# Mutations in an antibody Fv modeled against an ADP-ribosyl-(dinitrogen reductase) hydrolase

Target, the hydrolase from Xanthomonadaceae: MAQIIISKEISRKLSSKHGVSEVDVHQCFANITGQLLVDLREEHKTDPRTIWFIAPTNKGRLLKVCYVPRGDFYIRTCYPPNDAEMAIYRKHGKPTDF

Starting Fv: VH: QVQLQESGPGLVAPSQSLSITCTVSGFSLSQNGINWVRQPPGKGLEWLGMINVLGQTIYNSALKSRLSISKDNSKSQVFLKMNSLHTDDTARYYCARRQYTSFGYWGQGTTVTVSS VL: DIVLTQSPASLSASVGETVTITCRASGNIGKSLAWYQQKQGKSPQLLVYYASKLADGVPSRFSGSGSGTQYSLKINSLQPDDFGSYYCQHKYTPEPTFGGGTKLEIK

Modelled complex:
């Protein structure tokens, strides 16, 4: 079964830059209510491509989660989405909860 | 419109395995996870585990060694398996879908009695 | 892990009365708390999420409040359909747990 992998470096950056804990990331995975989207932007190209979604924490805080699937799910970042990201996710992710 | 329905064996002997199917309609398992909850007669609610959109599972740590949750998105079905049954596993078993990170949609539940 | 303690375990009240049910958490759960109603022989139904927000279709005579470790569900002007059991649930940790329940009976 695939695991969510958060390196110490990523965990520190999420906490210090975005106020996002590892618990928040796990909660977002538990709370997915829409499609997973592929990040097709050339400046953020990864191999394999980064997957992203928007989901709430259990307190209702909406976060964008980005990960790379290499058997396990390697977290790239997690932060509050801006209005453009919200609009894209509502249109293409079709979430049922927001 | 959103509906969940559990079906299970009714009566099961101790030491055997329990299998329950949750059939969903009005939403897709490719966009929504499912939680399992049980309620022994006259007692409270106990969360058993969940399976998310990605097929990742989290289990109640006290029951983890006996539980397995899986799904078939194409059949709109989620499966709960519990091994090594005891009589105190007698309960009504529910599947539920999240709404606002809480359990907003519930099946009607299916009763499983563990008895010789 | 986080333990939720509901009080009272049971209470009797008349139609038209106002009641308050409490849920105490063993640690701060940051408003990651829900309330459910369960009528005899029926499935639970979500009433309140994020501690104070009403689920769709829930009458405004229900209200949730609280923060930190202390949470309450208030039911104004009890109706016959309000009798049954009430459960709080936290989702602050990866294993969401329920309180022990409060049975609300007609007097």
């Amino acid at each position: 079964m695939a695991q969510i992998i958060i390196s110490k470096e990523i965990s520190r950056k999420l906490s210090s830059k975005h106020g996002v804990s590892e618990v928040d990331v796990h909660q977002c995975f538990a709370n997915i209510t829409g499609q997973l989207l592929v990040d097709l932007r050339e400046e953020h190209k990864t191999d394999p491509r980064t997957i992203w979604f928007i989901a709430p924490t259990n307190k209702g805080r909406l976060l964008k989660v980005c990960y790379v699937p290499r058997g396990d799910f390697y977290i790239r970042t997690c932060y509050p989405p801006n209005d453009a990201e919200m609009a894209i996710y509502r249109k293409h992710g079709k979430p049922t909860d927001f | 419109q959103v509906q969940l329905q559990e079906s299970g064996p009714g009566l099961v002997a101790p030491s055997q395995s329990l299998s329950i199917t949750c059939t969903v309609s009005g939403f897709s398992l490719s966009q929504n996870g499912i939680n399992w909850v049980r309620q022994p007669p006259g007692k409270g609610l106990e969360w058993l585990g969940m399976i998310n959109v990605l097929g990742q599972t989290i289990y109640n740590s006290a029951l983890k060694s006996r539980l397995s949750i899986s799904k078939d998105n194409s059949k709109s079905q989620v499966f709960l398996k519990m091994n090594s049954l005891h009589t105190d596993d007698t309960a009504r078993y529910y599947c539920a879908r999240r709404q606002y990170t809480s359990f907003g949609y519930w099946g009607q539940g299916t009763t499983v009695t563990v008895s010789s | 892990d986080i333990v939720l303690t509901q009080s009272p375990a049971s209470l009797s009240a008349s139609v038209g009365e106002t009641v308050t049910i409490t849920c105490r958490a063993s640690g701060n759960i940051g408003k990651s708390l829900a309330w459910y109603q369960q009528k005899q022989g029926k499935s639970p139904q979500l009433l309140v999420y994020y501690a104070s927000k009403l689920a769709d279709g829930v009458p405004s005579r229900f209200s949730g409040s609280g923060s930190g470790t202390q949470y309450s569900l208030k039911i104004n002007s009890l109706q016959p359909d309000d009798f049954g059991s009430y459960y709080c649930q936290h989702k602050y940790t990866p294993e969401p747990t329920f309180g022990g329940g409060t049975k609300l009976e007609i007097k």

Numbering is sequential along each chain, and residues without a VH or VL label belong to the target. In the starting complex, CDR-H2 covered a hydrophobic patch formed by I4, F29, I32, L36 and F73. CDR-H1 lay against G34, Q35 and T96, CDR-H3 reached A30, N31 and D97, and VL met Q27 and the N58–G60 segment. All structures and binding effects were computed, and none was tested by experiment.

## Design 1

Predicted binding was weaker with VH N32→Y + G55→E + T57→L. VH Y32 kept the hydrogen bond to T96 and added packing against T33, while VH L57 settled against M1 and VH R98 gained a salt bridge to D97. However, VH Q31 lost its backbone hydrogen bond to G34 and its packing with G34 and Q35. The larger ring next door may have displaced it.

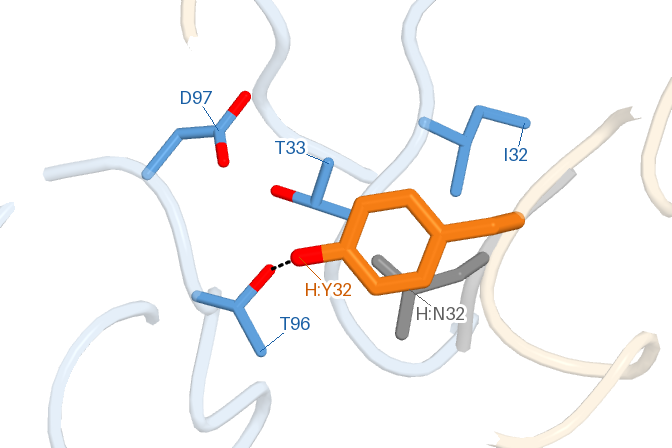
VH N32→Y near I32, T33, T96 and D97, with the old side chain gray, the new one orange and target residues blue. Dashes in these pictures mark polar contacts in a single prediction; the text follows the consensus of the predictions, so the two can differ.

## Design 2

VH N32→S + G33→H was expected to reduce affinity sharply. No reliable bound arrangement emerged. VH G33 had lain just within reach of I32, where an imidazole ring may not fit, and serine may have been too short to preserve the bond from VH N32 to T96.

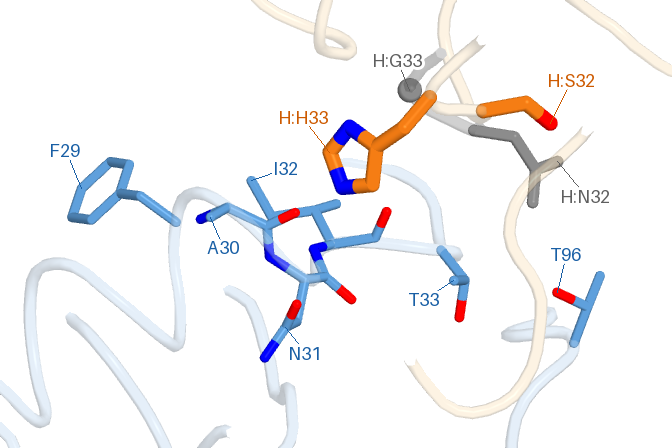
VH N32→S + G33→H with target residues F29–T33 and T96.

## Design 3

The combination VH V53→E + L54→K + T101→Y + VL K91→Y was predicted to be severely damaging. The Fv could not be placed with confidence. VH V53 had rested on I32, and VH L54 among F29, I32, L36 and F73. Burying charges on that nonpolar surface was plausibly costly, although the two tyrosines could also have crowded N58.

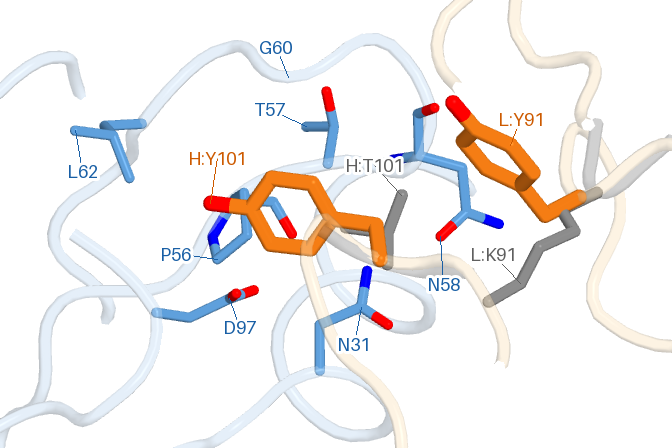
VH T101→Y + VL K91→Y, laid onto the earlier design's pose, near N31, P56 and N58.

## Design 4

With VH Q99→E + VL Y50→F + K91→Y, predicted binding was much weaker. The complex was too uncertain to assign contacts. VH Q99 had bordered D97, which might repel a glutamate, and tyrosine again replaced the flexible VL lysine beside N58.

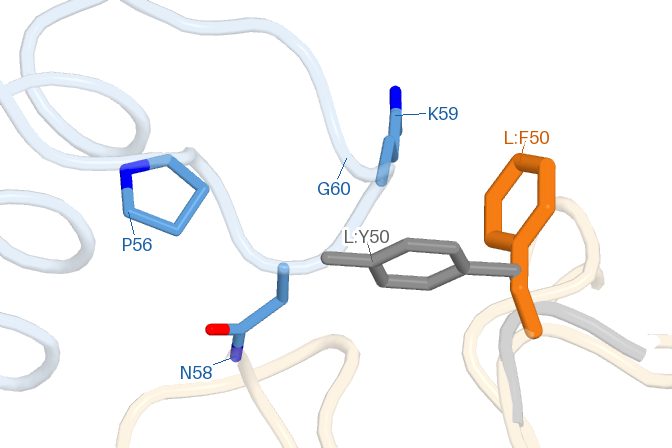
VL Y50→F beside P56, N58, K59 and G60.

## Design 5

VH G33→P + L54→R + R98→L + VL Y50→R was expected to reduce affinity. VH R54 still reached L36 and F73 but no longer F29 or I32. VH L98 leaned on N31 without the arginine's hydrogen bonds to A30 and N31, while VL R50 preserved contact with K59 and G60. New hydrogen bonds to A2 and D97 apparently did not offset the losses.

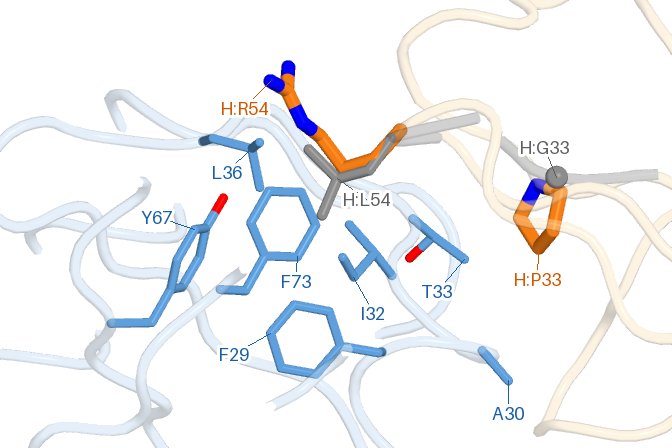
VH G33→P + L54→R with F29, I32, L36 and F73.

## Design 6

Predicted binding became far weaker after VH G33→R + G55→R + Y100→H. No dependable complex was obtained. As in design 2, a large side chain replaced the glycine next to I32, suggesting limited room there, though the other mutations may have contributed.

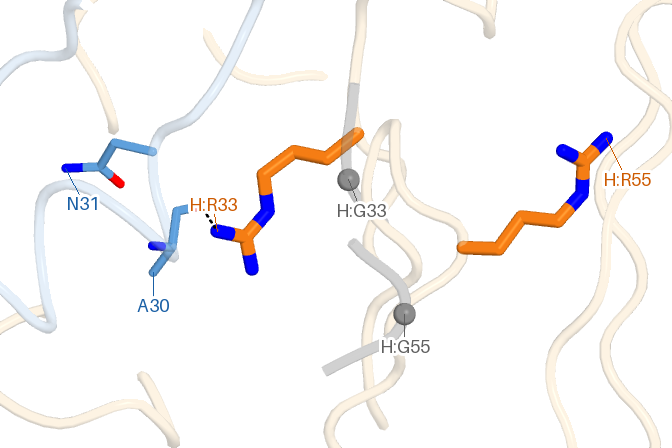
VH G33→R + G55→R with A30 and N31.

## Design 7

VL S52→T + K91→R + Y92→D + P96→I was predicted to be tolerated, leaving binding about unchanged. VL R91 retained the contacts with N58 and added a hydrogen bond to N31, whereas VL D92 gave up the tyrosine's contacts with Q27 and K59. The other two positions made no lasting target contact. Gains and losses may have cancelled, and the starting Fv remained the best design so far.

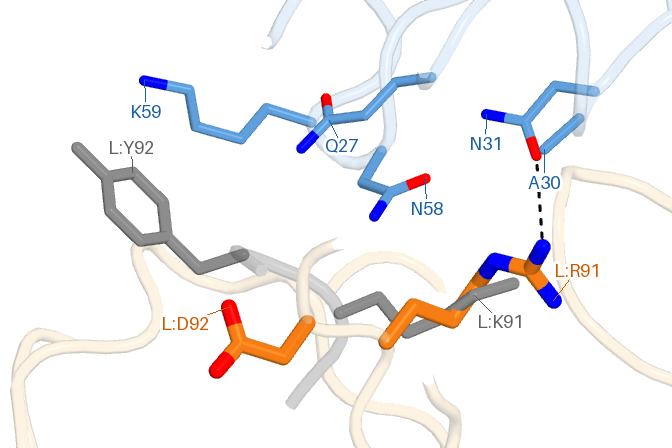
VL K91→R + Y92→D near Q27, N31, N58 and K59.

## Design 8

VH Q56→L + Y100→F + VL S32→R + K91→S gave weaker predicted binding. VH L56 still lay against I4 and F73, and VH F100 and VL S91 kept their backbone hydrogen bonds. VL R32 touched N58 and K59 but lacked the serine's hydrogen bond to the N58 backbone, a possible source of the decline.

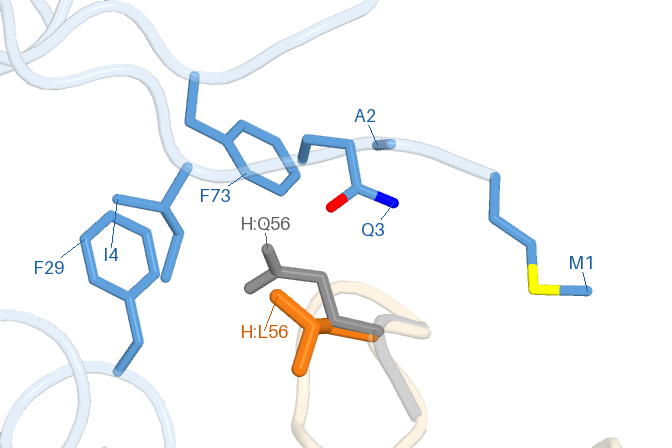
VH Q56→L beside M1–I4, F29 and F73.

## Design 9

A large reduction in affinity was expected from VH R97→P + VL Y50→F. The binding mode was unresolved. VH R97 had only grazed T96, so proline may have acted by distorting the base of CDR-H3. Removal of the VL Y50 hydroxyl near K59 and G60, shared with design 4, could not be excluded as a cause.

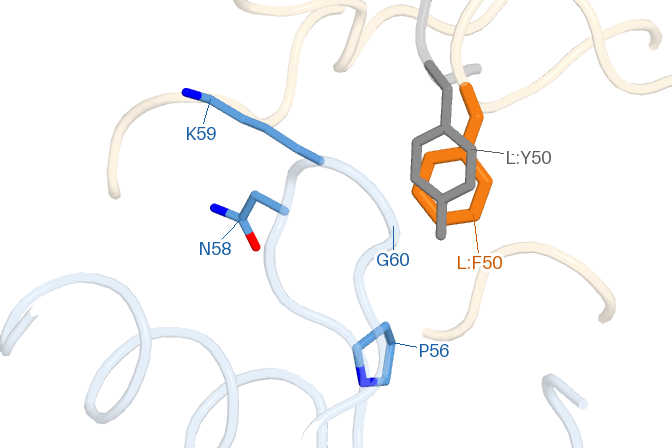
VL Y50→F with target residues P56 and N58–G60.

## Design 10

VH G33→A + R98→Q + VL K91→R was predicted to be advantageous, and this became the best design so far. VH A33 fitted a methyl group near A30 and I32. VH Q98 made the same hydrogen bonds to A30 and N31 as arginine, perhaps at a lower cost of shedding water, and VL R91 kept the backbone bond to N58.

Elsewhere, VH Q56 gained contacts with M1 and A2, and VH Y100 packed against D97, while the hydrogen bonds from VH N32 to T96 and VL Y92 to Q27 disappeared. No single mutation could be credited.

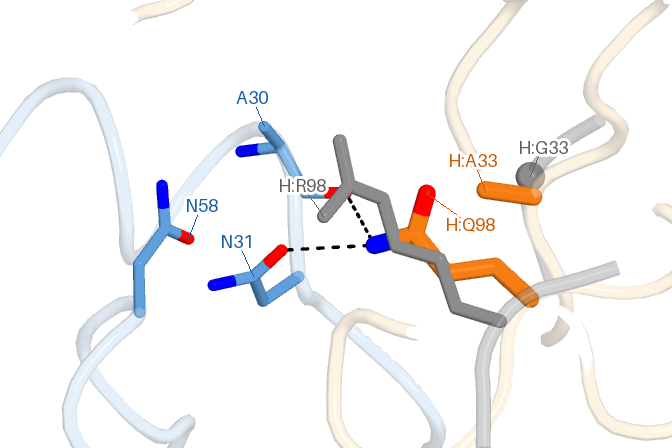
VH G33→A + R98→Q near A30, N31 and N58.

## Design 11

Added to design 10, VH V53→E + L54→M + VL R91→E made predicted binding much weaker. The model gave no trustworthy placement. As in design 3, glutamate replaced the valine resting on I32, a poor partner for a carboxylate. The charge reversal beside N58 may also have mattered.

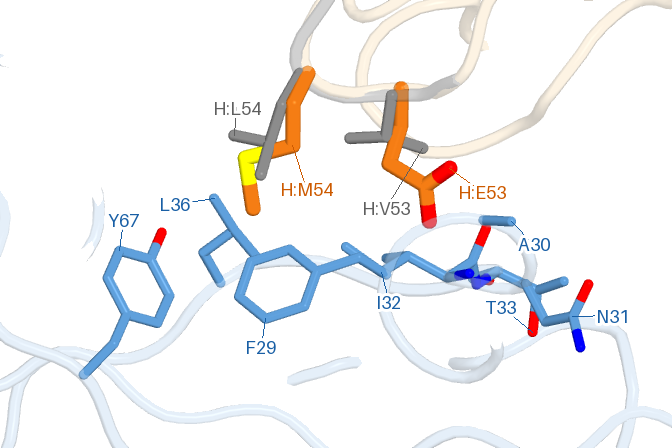
VH V53→E + L54→M, superimposed on the earlier design's pose, near F29, I32 and L36.

## Design 12

VH S30→Q + L54→F + Y100→F + VL S32→A was predicted to be highly damaging. The new contacts could not be established. Alanine lacks the hydroxyl with which VL S32 could bond to the N58 backbone, and phenylalanine may have fitted the hydrophobic patch less well than VH L54.

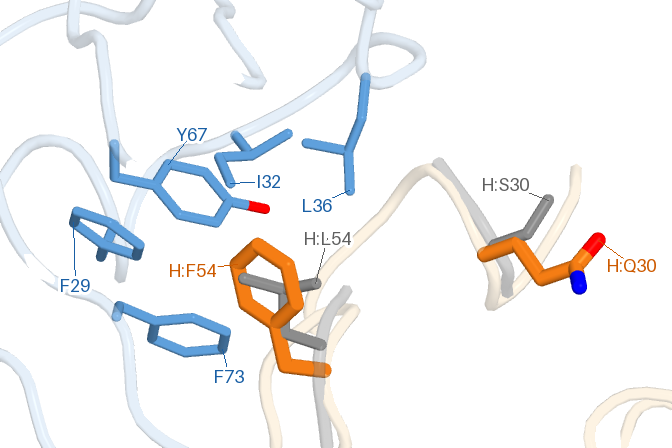
VH S30→Q + L54→F with F29, I32, L36 and F73.

## Design 13

Expected affinity was reduced by VH L54→F + VL Y50→M + Y92→H. VH F54 and VL M50 retained their predecessors' partners, but VL H92 lost the packing against K59. VH Q56 also left F73, VH Q98 lost its bond to A30, and VH T101 separated from N31. The larger ring in the hydrophobic patch may have shifted these surrounding contacts.

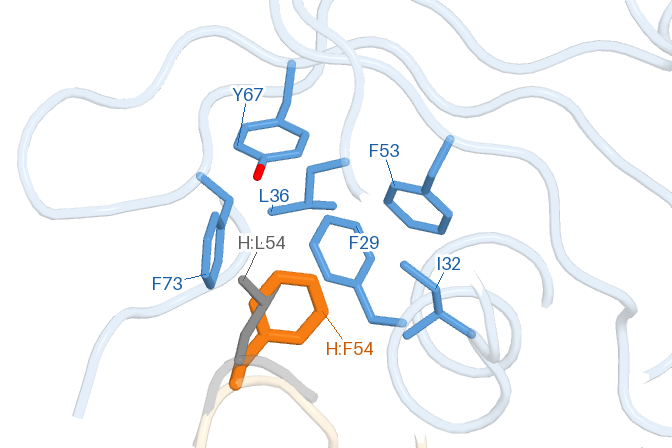
VH L54→F among target residues F29, I32, L36, F53, Y67 and F73.

## Design 14

For VH Y100→F + VL S32→N + R91→V, predicted binding was far weaker. No convincing complex formed in the model. Both replaced VL residues had hydrogen-bonded with N58, so a longer amide and a branched nonpolar side chain may together have disturbed that polar site.

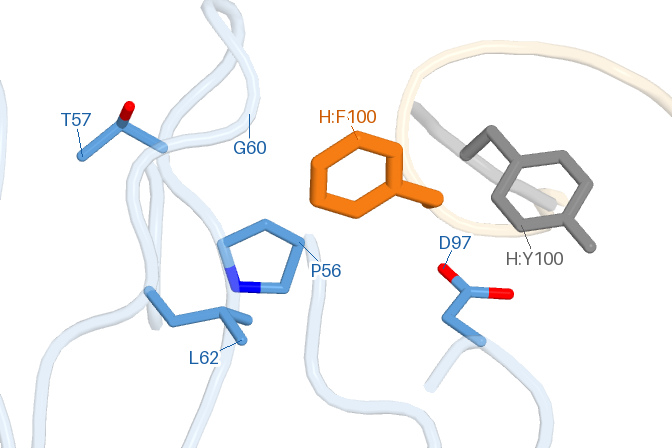
VH Y100→F, overlaid on the earlier design's pose, near P56, G60, L62 and D97.

## Design 15

VH V53→P + Q56→M + I58→W + Y100→L was expected to enhance affinity, and it succeeded design 10 as the best design so far. VH I58 had made no stable target contact, whereas tryptophan reached F29 and A30. VH M56 exchanged contacts with M1 and A2 for I4 and F29 while retaining F73. VH P53 stayed on I32, VH L100 kept both contacts with D97, and VH N32 regained its bond to T96. Fuller nonpolar coverage of F29 was a likely explanation, although the mutations were not separated.

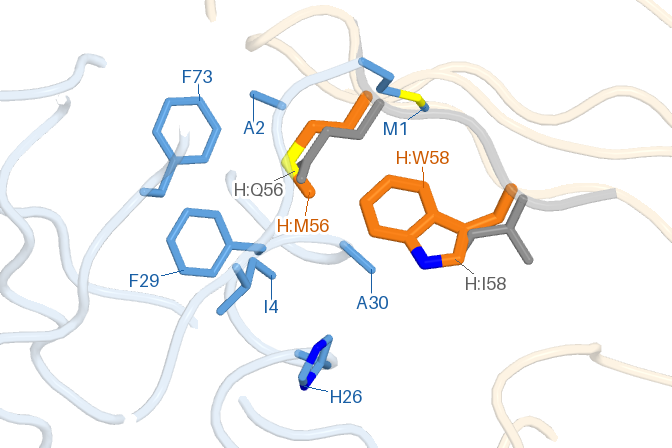
VH Q56→M + I58→W near I4, F29, A30 and F73.

## Design 16

Predicted binding grew stronger when VH G55→D + VL Y92→G was added to design 15, and both mutations were carried forward. VH D55, like the glycine, only skirted M1. VL Y92 had lain against K59 and had recovered its backbone bond to Q27, whereas VL G92 merely brushed Q27. These contacts did not explain the improvement.

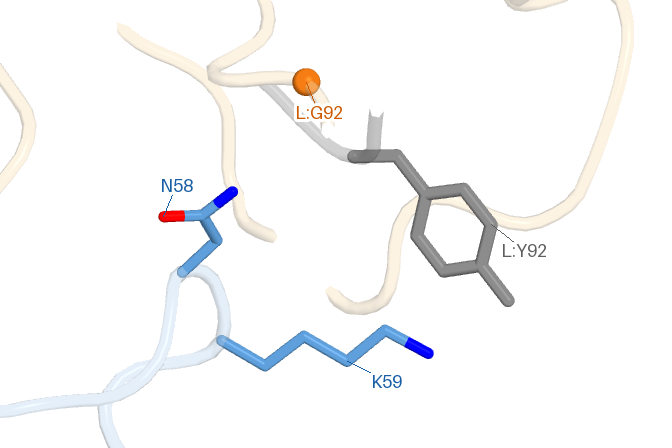
VL Y92→G beside N58 and K59.

## Design 17

Relative to design 16, VH S30→T + VL G30→E + P94→S was predicted to be advantageous and was retained. VL G30 had scarcely reached K59, but glutamate packed against that lysine and formed a salt bridge. VH T30 stayed at the margin of G34, VL S94 made no persistent contact, and VH T57 gained packing with M1. The charge pair was the most plausible contributor, though it was not tested alone.

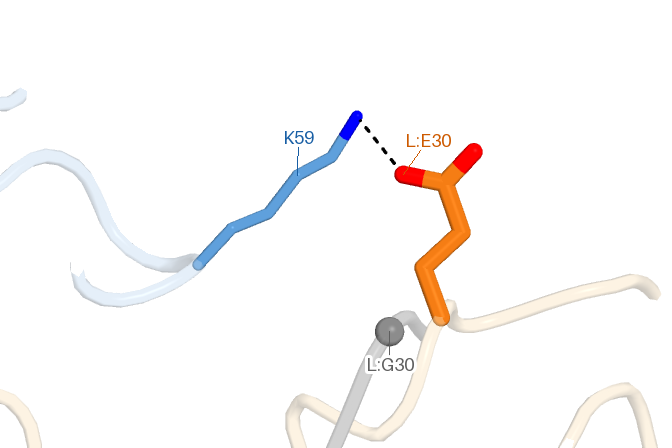
VL G30→E with target residue K59.

## The final design and what the predictions favor

Design 17 was the best overall, with far stronger predicted binding than the starting Fv and a confidently modeled interface. It carried VH S30→T + G33→A + V53→P + G55→D + Q56→M + I58→W + R98→Q + Y100→L and VL G30→E + K91→R + Y92→G + P94→S.

Final sequence: VH: QVQLQESGPGLVAPSQSLSITCTVSGFSLTQNAINWVRQPPGKGLEWLGMINPLDMTWYNSALKSRLSISKDNSKSQVFLKMNSLHTDDTARYYCARQQLTSFGYWGQGTTVTVSS VL: DIVLTQSPASLSASVGETVTITCRASGNIEKSLAWYQQKQGKSPQLLVYYASKLADGVPSRFSGSGSGTQYSLKINSLQPDDFGSYYCQHRGTSEPTFGGGTKLEIK

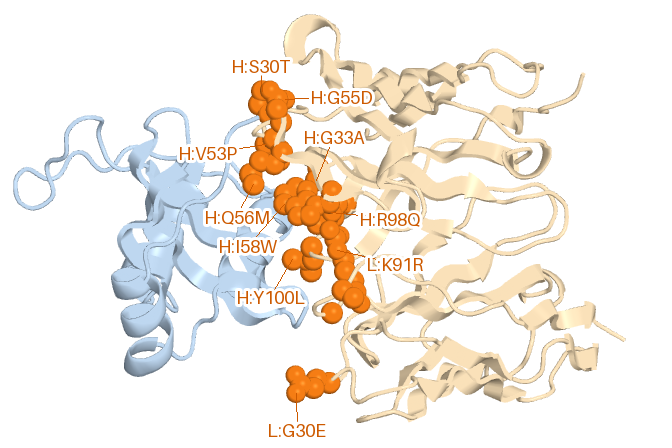
The final complex, with the target pale blue, the Fv pale orange and side chains that differ from the start as orange spheres.

The predictions favored nonpolar CDR-H2 side chains over the patch around F29, I32 and F73: VH L54 at the center, supported by VH P53, M56 and W58. Around it they favored hydrogen bonds from VH Q31 to G34, VH N32 to T96, VH N52 to F29, VH Q98 to A30 and N31, and VL S32 and R91 to N58. Charges were paired in the final model, VL E30 with K59 and VH R97 with D97. VH 100 and VL 92 bonded through their backbones and needed no aromatic ring.

Because mutations were always combined, the cautions are inferences. The predictions favored keeping VH L54, VL S32 and VL Y50, a small residue at VH 33, and a long basic one at VL 91. They argued against charges at VH 53 or 54, bulk at VH 33, and proline at VH 97.